# Antibody mutations against a Turicibacter ArsR-family regulator

This site on an ArsR-family transcriptional regulator from Turicibacter posed a problem of mixed chemistry: acidic and basic side chains crowded around a few nonpolar ones, so an antibody Fv had to cover the surface while accommodating both charges. Every structure and outcome described here was computed, not measured.

Target: MSKEEMIVDLFKCIGNPTRYKILKVLCERPLCVNKLNEAVGYSQPNISQHLKLMRMSGIVTCSKNGMNICYQIADDDIIKLLELAEDIVLKQRNRT

Starting Fv: VH: EVQLVESGGGLVKPGGSLKLSCAASGFTFSDYMMSWVRQTPEKRLEWVAMISFKGKKKYYPDSVKGRFTISRDNAKNTLYLQMSSLRSEDTAMYYCARATHQRGPDYWGQGTLVTVSS VL: DIQMTQSPASQSASLGESVTITCLASQTILNFLAWYQQKPGKSPQLLIYAADKLADGVPSRFSGSGSGTKFSFKISSLQAEDFVSYYCQQYYSHPSTFGGGTKLEIK

Computed backbone of the complex, before any changes:
């Protein structure tokens, strides 16, 4: 997979409302799947499928801790990217 | 080389206020979360504040919440701790530390002593 | 808050021996545990992060293990400079918390 394709896949992964909510929760701390369901809300279907996509995109990593599968943001630069995106949106809203 | 240099400690009476500073150099300051950690005379380590990369998020334990305020100035590479309503149990060596989510606090300054006594 | 119970509070040992220090967390912290060394009059220095990863420049005689709630820190083949204090810290959730420390003394 080319560098360009990997970058596009990253933005496609972030550009989903459910995955954005998951990312925001994981920016606070790593969570195992059961706690992620609680934090994101049980109204969000297919959490495990979203986590698989996010892991394949490389924006989260997972690990086993006992019987639980737990997720964390892969790199602090992803947190910085999300913060910059918020800044851009806030600046645009303040102009209107 | 990484350097974190704390200043602003001293002797203060209960109920008083004090502002600590931490000058950072040798690394990109805005890439790191920053913390204040204190060590009591009994040698216990207590985390007292943390601030995110741009200062958008600040965290405190209940023991200091409402009395201490962490802030940062990324243009000056400086971290601050504003302390108010000081109590005798706040007597400690106060360390500045940098951190990431992956490693936690990975470099600590040498500390500045705060003594709260009548 | 997550409480960290570190044991023993003090330990005597001889040069060349091995020692093990433990930390117990009151709830799971996954692998977000650090170990620090503190020499008298100095600030803490990171030895181990992520429960079992050596920080840069740390000698291999230091090691860590564990996950979840039980963690161990081992010093093999004790050197004279190792007879100082050690602390664990969880950095999983706020507020971050430390163990009570272990002072290692030479017999």
């Amino acid at each position: 997979m080319s560098k360009e394709e990997m970058i596009v896949d990253l933005f496609k992964c972030i550009g989903n409302p459910t995955r954005y909510k998951i990312l925001k929760v994981l920016c606070e701390r790593p969570l195992c799947v059961n706690k992620l369901n609680e934090a994101v809300g049980y109204s969000q279907p297919n959490i495990s499928q979203h986590l698989k996509l996010m892991r394949m995109s490389g924006i989260v990593t997972c690990s086993k801790n006992g019987m639980n599968i737990c997720y964390q943001i892969a790199d602090d630069d992803i947190i910085k990217l999300l913060e910059l995106a918020e800044d851009i949106v806030l600046k645009q809203r303040n102009r209107t | 080389e990484v350097q974190l240099v704390e200043s602003g400690g001293g002797l203060v009476k209960p109920g008083g206020s004090l502002k600590l500073s931490c000058a950072a150099s040798g690394f990109t300051f805005s890439d790191y979360m920053m913390s204040w950690v204190r060590q009591t005379p009994e040698k216990r380590l207590e985390w007292v504040a943390m601030i995110s990369f741009k200062g958008k998020k600040k965290y405190y334990p209940d023991s200091v919440k409402g009395r201490f305020t962490i802030s940062r100035d990324n243009a000056k590479n400086t971290l601050y701790l504003q302390m108010s309503s000081l109590r005798s149990e706040d007597t400690a060596m106060y360390y500045c530390a940098r951190a990431t989510h992956q490693r936690g606090p990975d470099y600590w300054g040498q500390g500045t002593l705060v003594t709260v006594s009548s | 808050d997550i409480q960290m119970t570190q044991s023993p509070a003090s330990q005597s040992a001889s040069l060349g021996e091995s020692v093990t220090i433990t930390c117990l967390a009151s709830q799971t912290i996954l692998n977000f545990l650090a170990w620090y060394q503190q020499k008298p009059g100095k600030s803490p220095q990171l030895l181990i992060y992520a429960a079992d990863k050596l920080a840069d420049g740390v000698p291999s005689r230091f090691s860590g293990s564990g996950s979840g709630t039980k963690f161990s820190f081992k010093i093999s083949s004790l050197q004279a400079e190792d007879f100082v204090s050690y602390y664990c810290q969880q950095y999983y959730s706020h507020p971050s918390t430390f163990g009570g420390g272990t002072k290692l003394e030479i017999k």

Numbering is sequential along each chain. Antibody residues are labelled heavy or light; all others belong to the target. Each round was compared with the parent sequence, the best design up to then.

## Round 1

Heavy F53→W, light N31→G and light S93→D ranked level with the parent sequence and were dropped. The larger ring in CDR-H2 added E83 to its contacts with D76, I79 and K80, and light D93 formed a salt bridge with R29. Light 31 stayed uninvolved. Lost hydrogen bonds from heavy K56 and Y59 may have offset the gains.

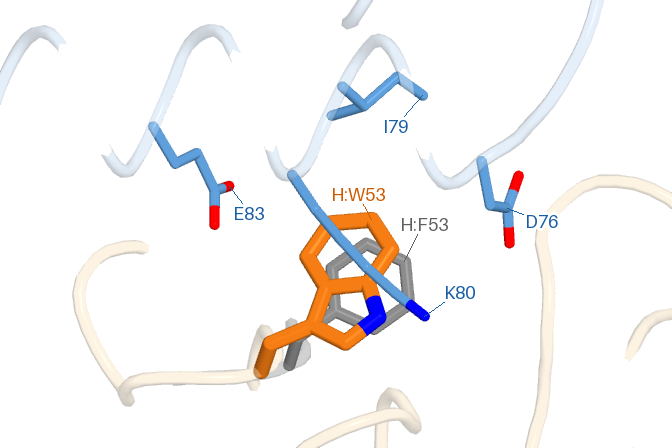
Heavy F53→W beside D76, I79, K80 and E83, with the old side chain gray, the new one orange and target residues blue. The close-ups each come from a single predicted structure, whose polar contacts are dashed; the text counts only contacts that most of the models share.

## Round 2

Heavy K56→R, heavy Q102→R and light Y92→W ranked worse. The original residues had bonded to E83 and D87, to D76, and to the P30 backbone, respectively. The variant could not be placed reliably, leaving the cause unclear.

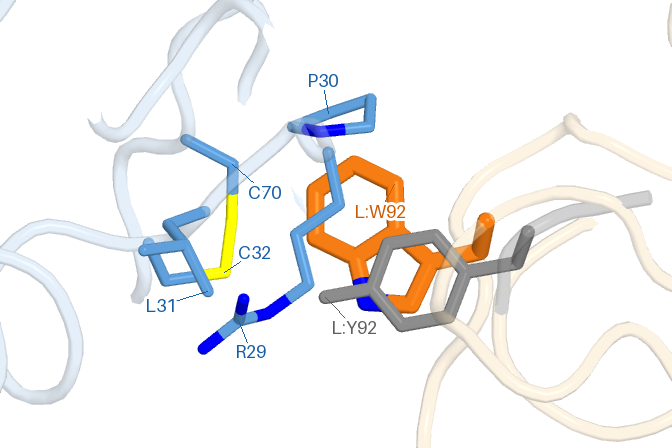
Light Y92→W with target R29, P30 and L31.

## Round 3

Heavy K54→Y gave a better predicted binder and became the parent sequence. This CDR-H2 lysine had formed a salt bridge with D87. Tyrosine instead lay against K80, E83 and L84, its backbone hydrogen-bonding to E83, as did nearby heavy S52. Covering the helix probably outweighed an exposed ion pair.

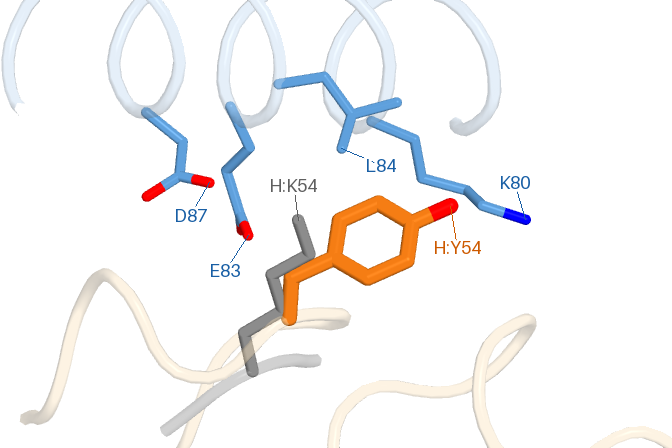
Heavy K54→Y with target K80, E83, L84 and D87.

## Round 4

Heavy F53→Y, light L30→H and light Y92→R ranked far lower. All three added polarity where side chains had rested against the target: at I79, at N65 and C70, and at R29 and P30. No dependable pose emerged to show which mattered.

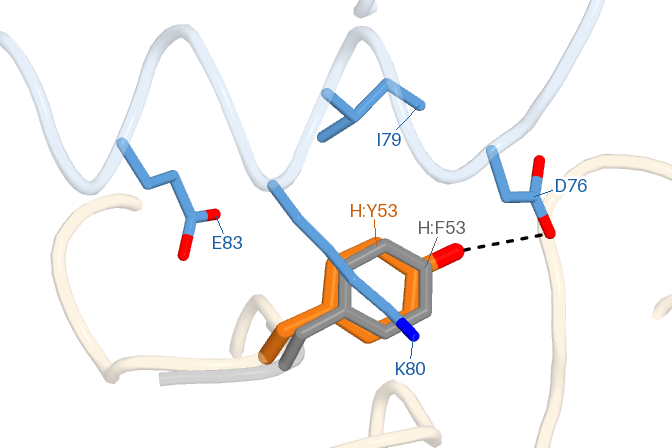
Heavy F53→Y with target D76, I79, K80 and E83.

## Round 5

With heavy D31→G, heavy F53→L and light Y92→M, the design ranked much worse. The mutations removed the acid paired with K80 and two interface rings. Any of these losses could have contributed, but the modelled placement was too uncertain to tell.

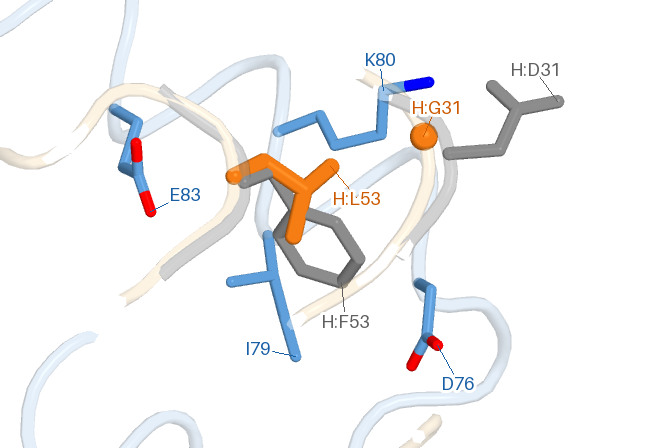
Heavy F53→L and D31→G, laid onto the earlier design's pose, near target D76, I79 and K80.

## Round 6

Light F32→M left the ranking essentially unchanged and was not kept. Methionine preserved this CDR-L1 contact with P30, suggesting that a nonpolar side chain sufficed without a ring.

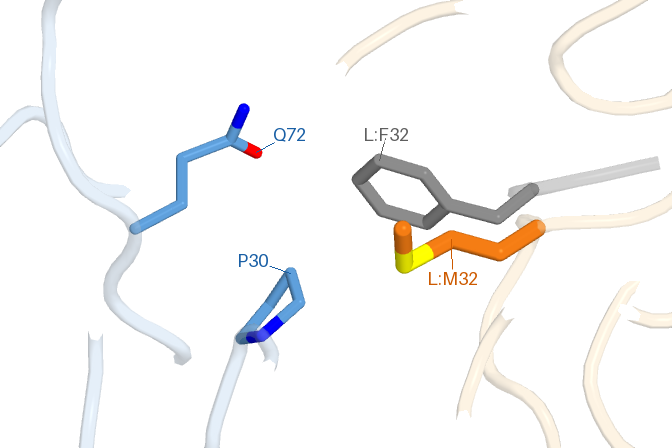
Light F32→M with target P30 and Q72.

## Round 7

Light Y92→R alone made a poorer predicted binder. Arginine in CDR-L3 kept the contact and backbone hydrogen bond with P30 but lost tyrosine's contact with R29. A positive charge was plausibly unwelcome beside the target's arginine.

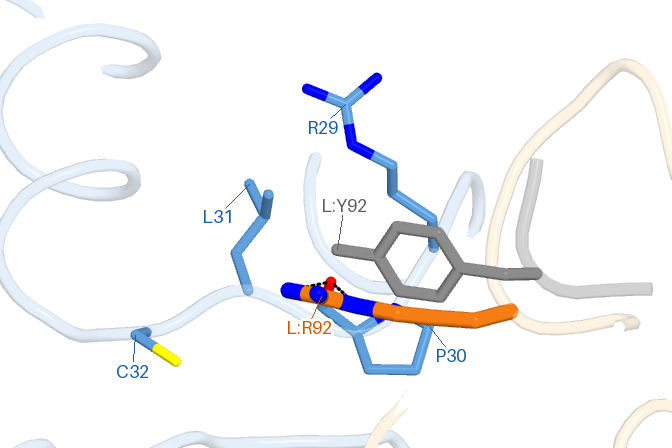
Light Y92→R with target R29 and P30.

## Round 8

Heavy G55→R ranked lower. Both residues only grazed E83, and arginine made no salt bridge. Heavy H101 gained a hydrogen bond to the C27 backbone, so the contacts did not explain the decline.

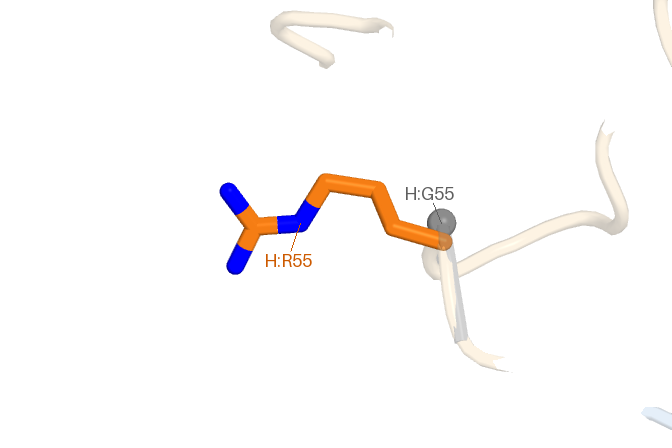
Heavy G55→R, with no target residue close enough to be drawn.

## Round 9

Heavy D31→N, F53→I and Y54→F together ranked far worse. They removed the charge facing K80, the ring over I79 and a hydroxyl near the same helix. Without a trustworthy pose, their effects could not be separated.

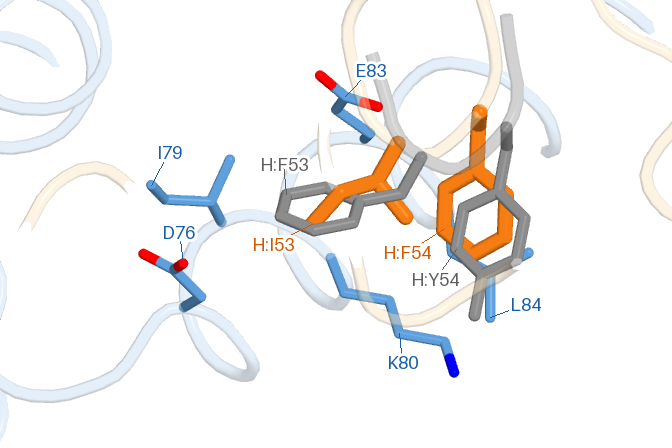
Heavy Y54→F and F53→I with target I79, K80, E83 and L84.

## Round 10

Heavy S52→T, Y54→S and T100→K yielded a poorer predicted binder. Heavy S54 hydrogen-bonded to E83 but gave up the ring's coverage of K80, E83 and L84, while heavy T52 lost its bond to E83. Heavy K100 reached D76, and the light chain gained contacts, apparently too little to compensate.

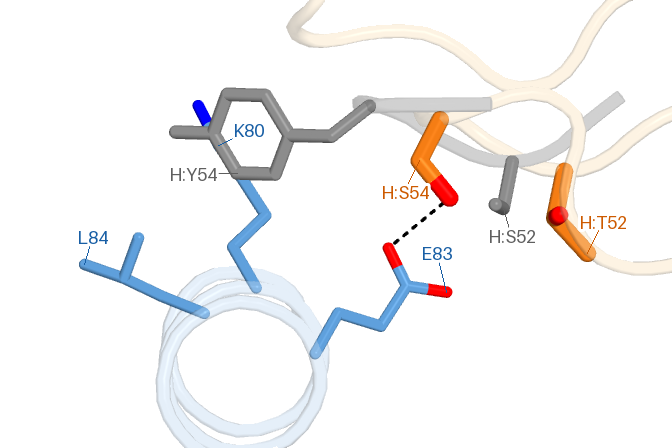
Heavy Y54→S and S52→T with target K80, E83 and L84.

## Round 11

Heavy F53→M, Y59→H and T100→N ranked below the parent sequence. Heavy M53 retained the side-chain contacts but lost a backbone bond to E83; heavy H59 still bonded to E28 but no longer lay against it. Heavy 100 remained marginal. Reduced coverage, including heavy H101 leaving I79, may have been the cost.

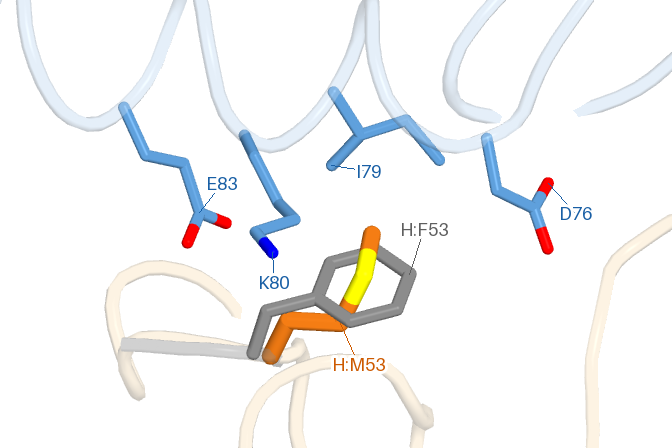
Heavy F53→M with target D76, I79, K80 and E83.

## Round 12

Heavy S30→D, heavy H101→R and light S93→D ranked higher, and all were carried forward. Heavy D30 gained a backbone hydrogen bond with K80, and light D93 a salt bridge with R29. In CDR-H3, arginine gave up histidine's bonds to D76 and only brushed the target. Acids facing basic residues offered a plausible explanation, although light D93 had brought no net gain in round 1's combination.

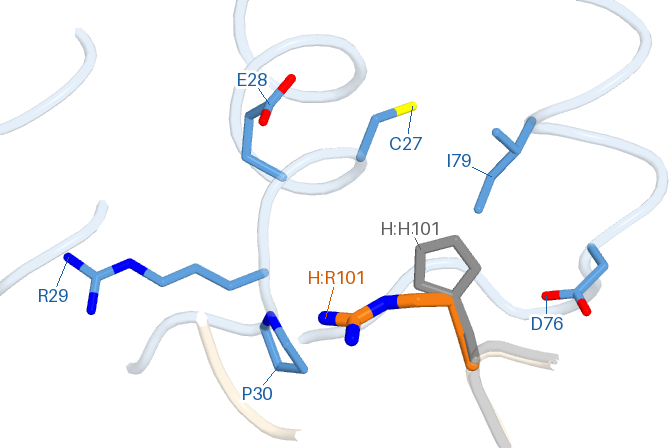
Heavy H101→R with target E28, R29, P30, D76 and I79.

## Round 13

Heavy S52→T, R101→Q and R103→K ranked worse. Heavy T52 kept the E83 bond, heavy Q101 bonded to C27 and D76, and heavy 103 stayed off the target. Heavy F53 lost its backbone bond to E83, but the contacts gave no clear explanation.

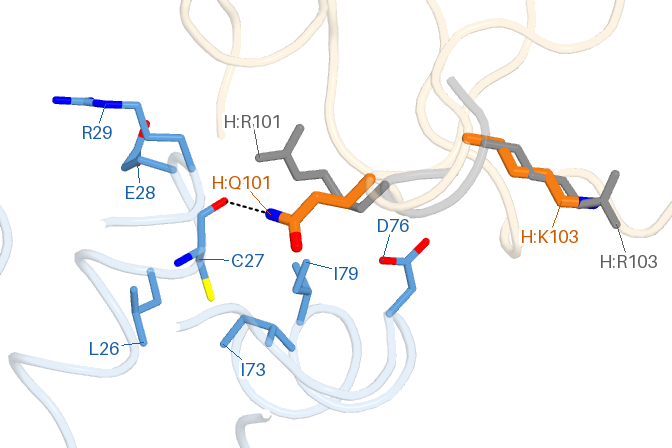
Heavy R101→Q and R103→K with target C27, D76 and I79.

## Round 14

Heavy D30→S, S52→T and Y54→S produced a much poorer predicted binder. The bonds from heavy 30 to K80 and heavy 52 to E83 disappeared. As in round 10, heavy S54 offered one hydrogen bond in place of a broad ring, probably loosening the hold on this helix.

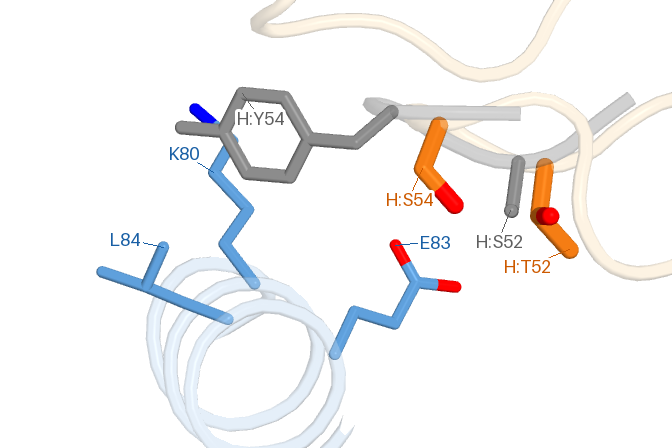
Heavy Y54→S and S52→T with target K80, E83 and L84.

## Round 15

Heavy S52→T, G55→A and P105→F ranked better and formed the new parent sequence. Heavy T52 kept the E83 bond, heavy A55 remained peripheral, and heavy F105 made no lasting contact. Elsewhere, heavy M33 met I79, while heavy R101 settled against D76 and bonded to the C27 backbone. The benefit may have been indirect, through loop shape, and no mutation could be credited alone.

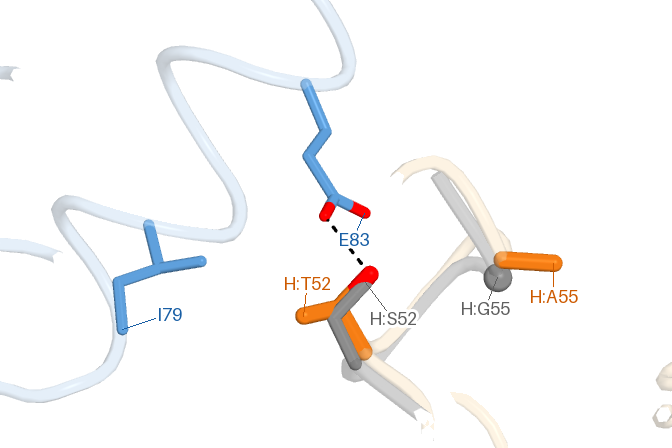
Heavy S52→T and G55→A with target I79 and E83.

## Round 16

Heavy Y54→W, heavy Q102→F and light D93→Y ranked far lower. Heavy W54 covered more of the helix, but heavy F102 traded hydrogen bonds with I73 and D76 for contact with Q72, I73 and D75. Light Y93 still touched R29, without the salt bridge. Added bulk apparently failed to replace these polar interactions.

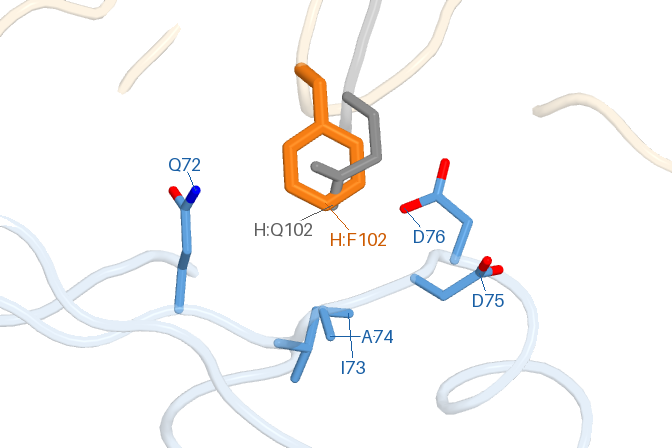
Heavy Q102→F with target Q72, I73, D75 and D76.

## What this target wants

The best design came from round 15 and ranked far above the start, with moderate confidence in its predicted interface.

Final Fv: VH: EVQLVESGGGLVKPGGSLKLSCAASGFTFDDYMMSWVRQTPEKRLEWVAMITFYAKKKYYPDSVKGRFTISRDNAKNTLYLQMSSLRSEDTAMYYCARATRQRGFDYWGQGTLVTVSS VL: DIQMTQSPASQSASLGESVTITCLASQTILNFLAWYQQKPGKSPQLLIYAADKLADGVPSRFSGSGSGTKFSFKISSLQAEDFVSYYCQQYYDHPSTFGGGTKLEIK

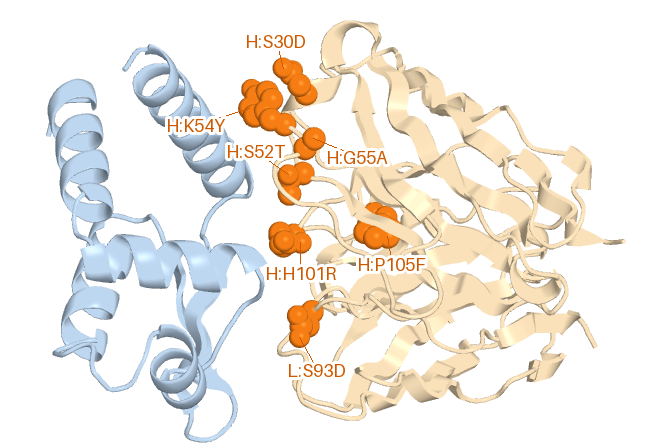
The final complex, with the target pale blue, the Fv pale orange and side chains that differ from the start as orange spheres.

The predictions favored aromatic coverage of the D76–D87 helix by heavy F53 and Y54, with the clearest evidence for Y54. Around these rings, the best design matched charges: heavy D31 with K80, heavy K56 with D87, heavy K57 with E28 and light D93 with R29. Heavy D30, T52, Y59, R101 and Q102 supplied hydrogen bonds. At P30, the predictions favored light Y92 and accepted either phenylalanine or methionine at light 32.

They disfavored arginine at light 92 or heavy 55. Shrinking heavy 54 to serine, removing the acid at heavy 31 and replacing polar contacts with rings also accompanied lower rankings, though only in combination with other mutations.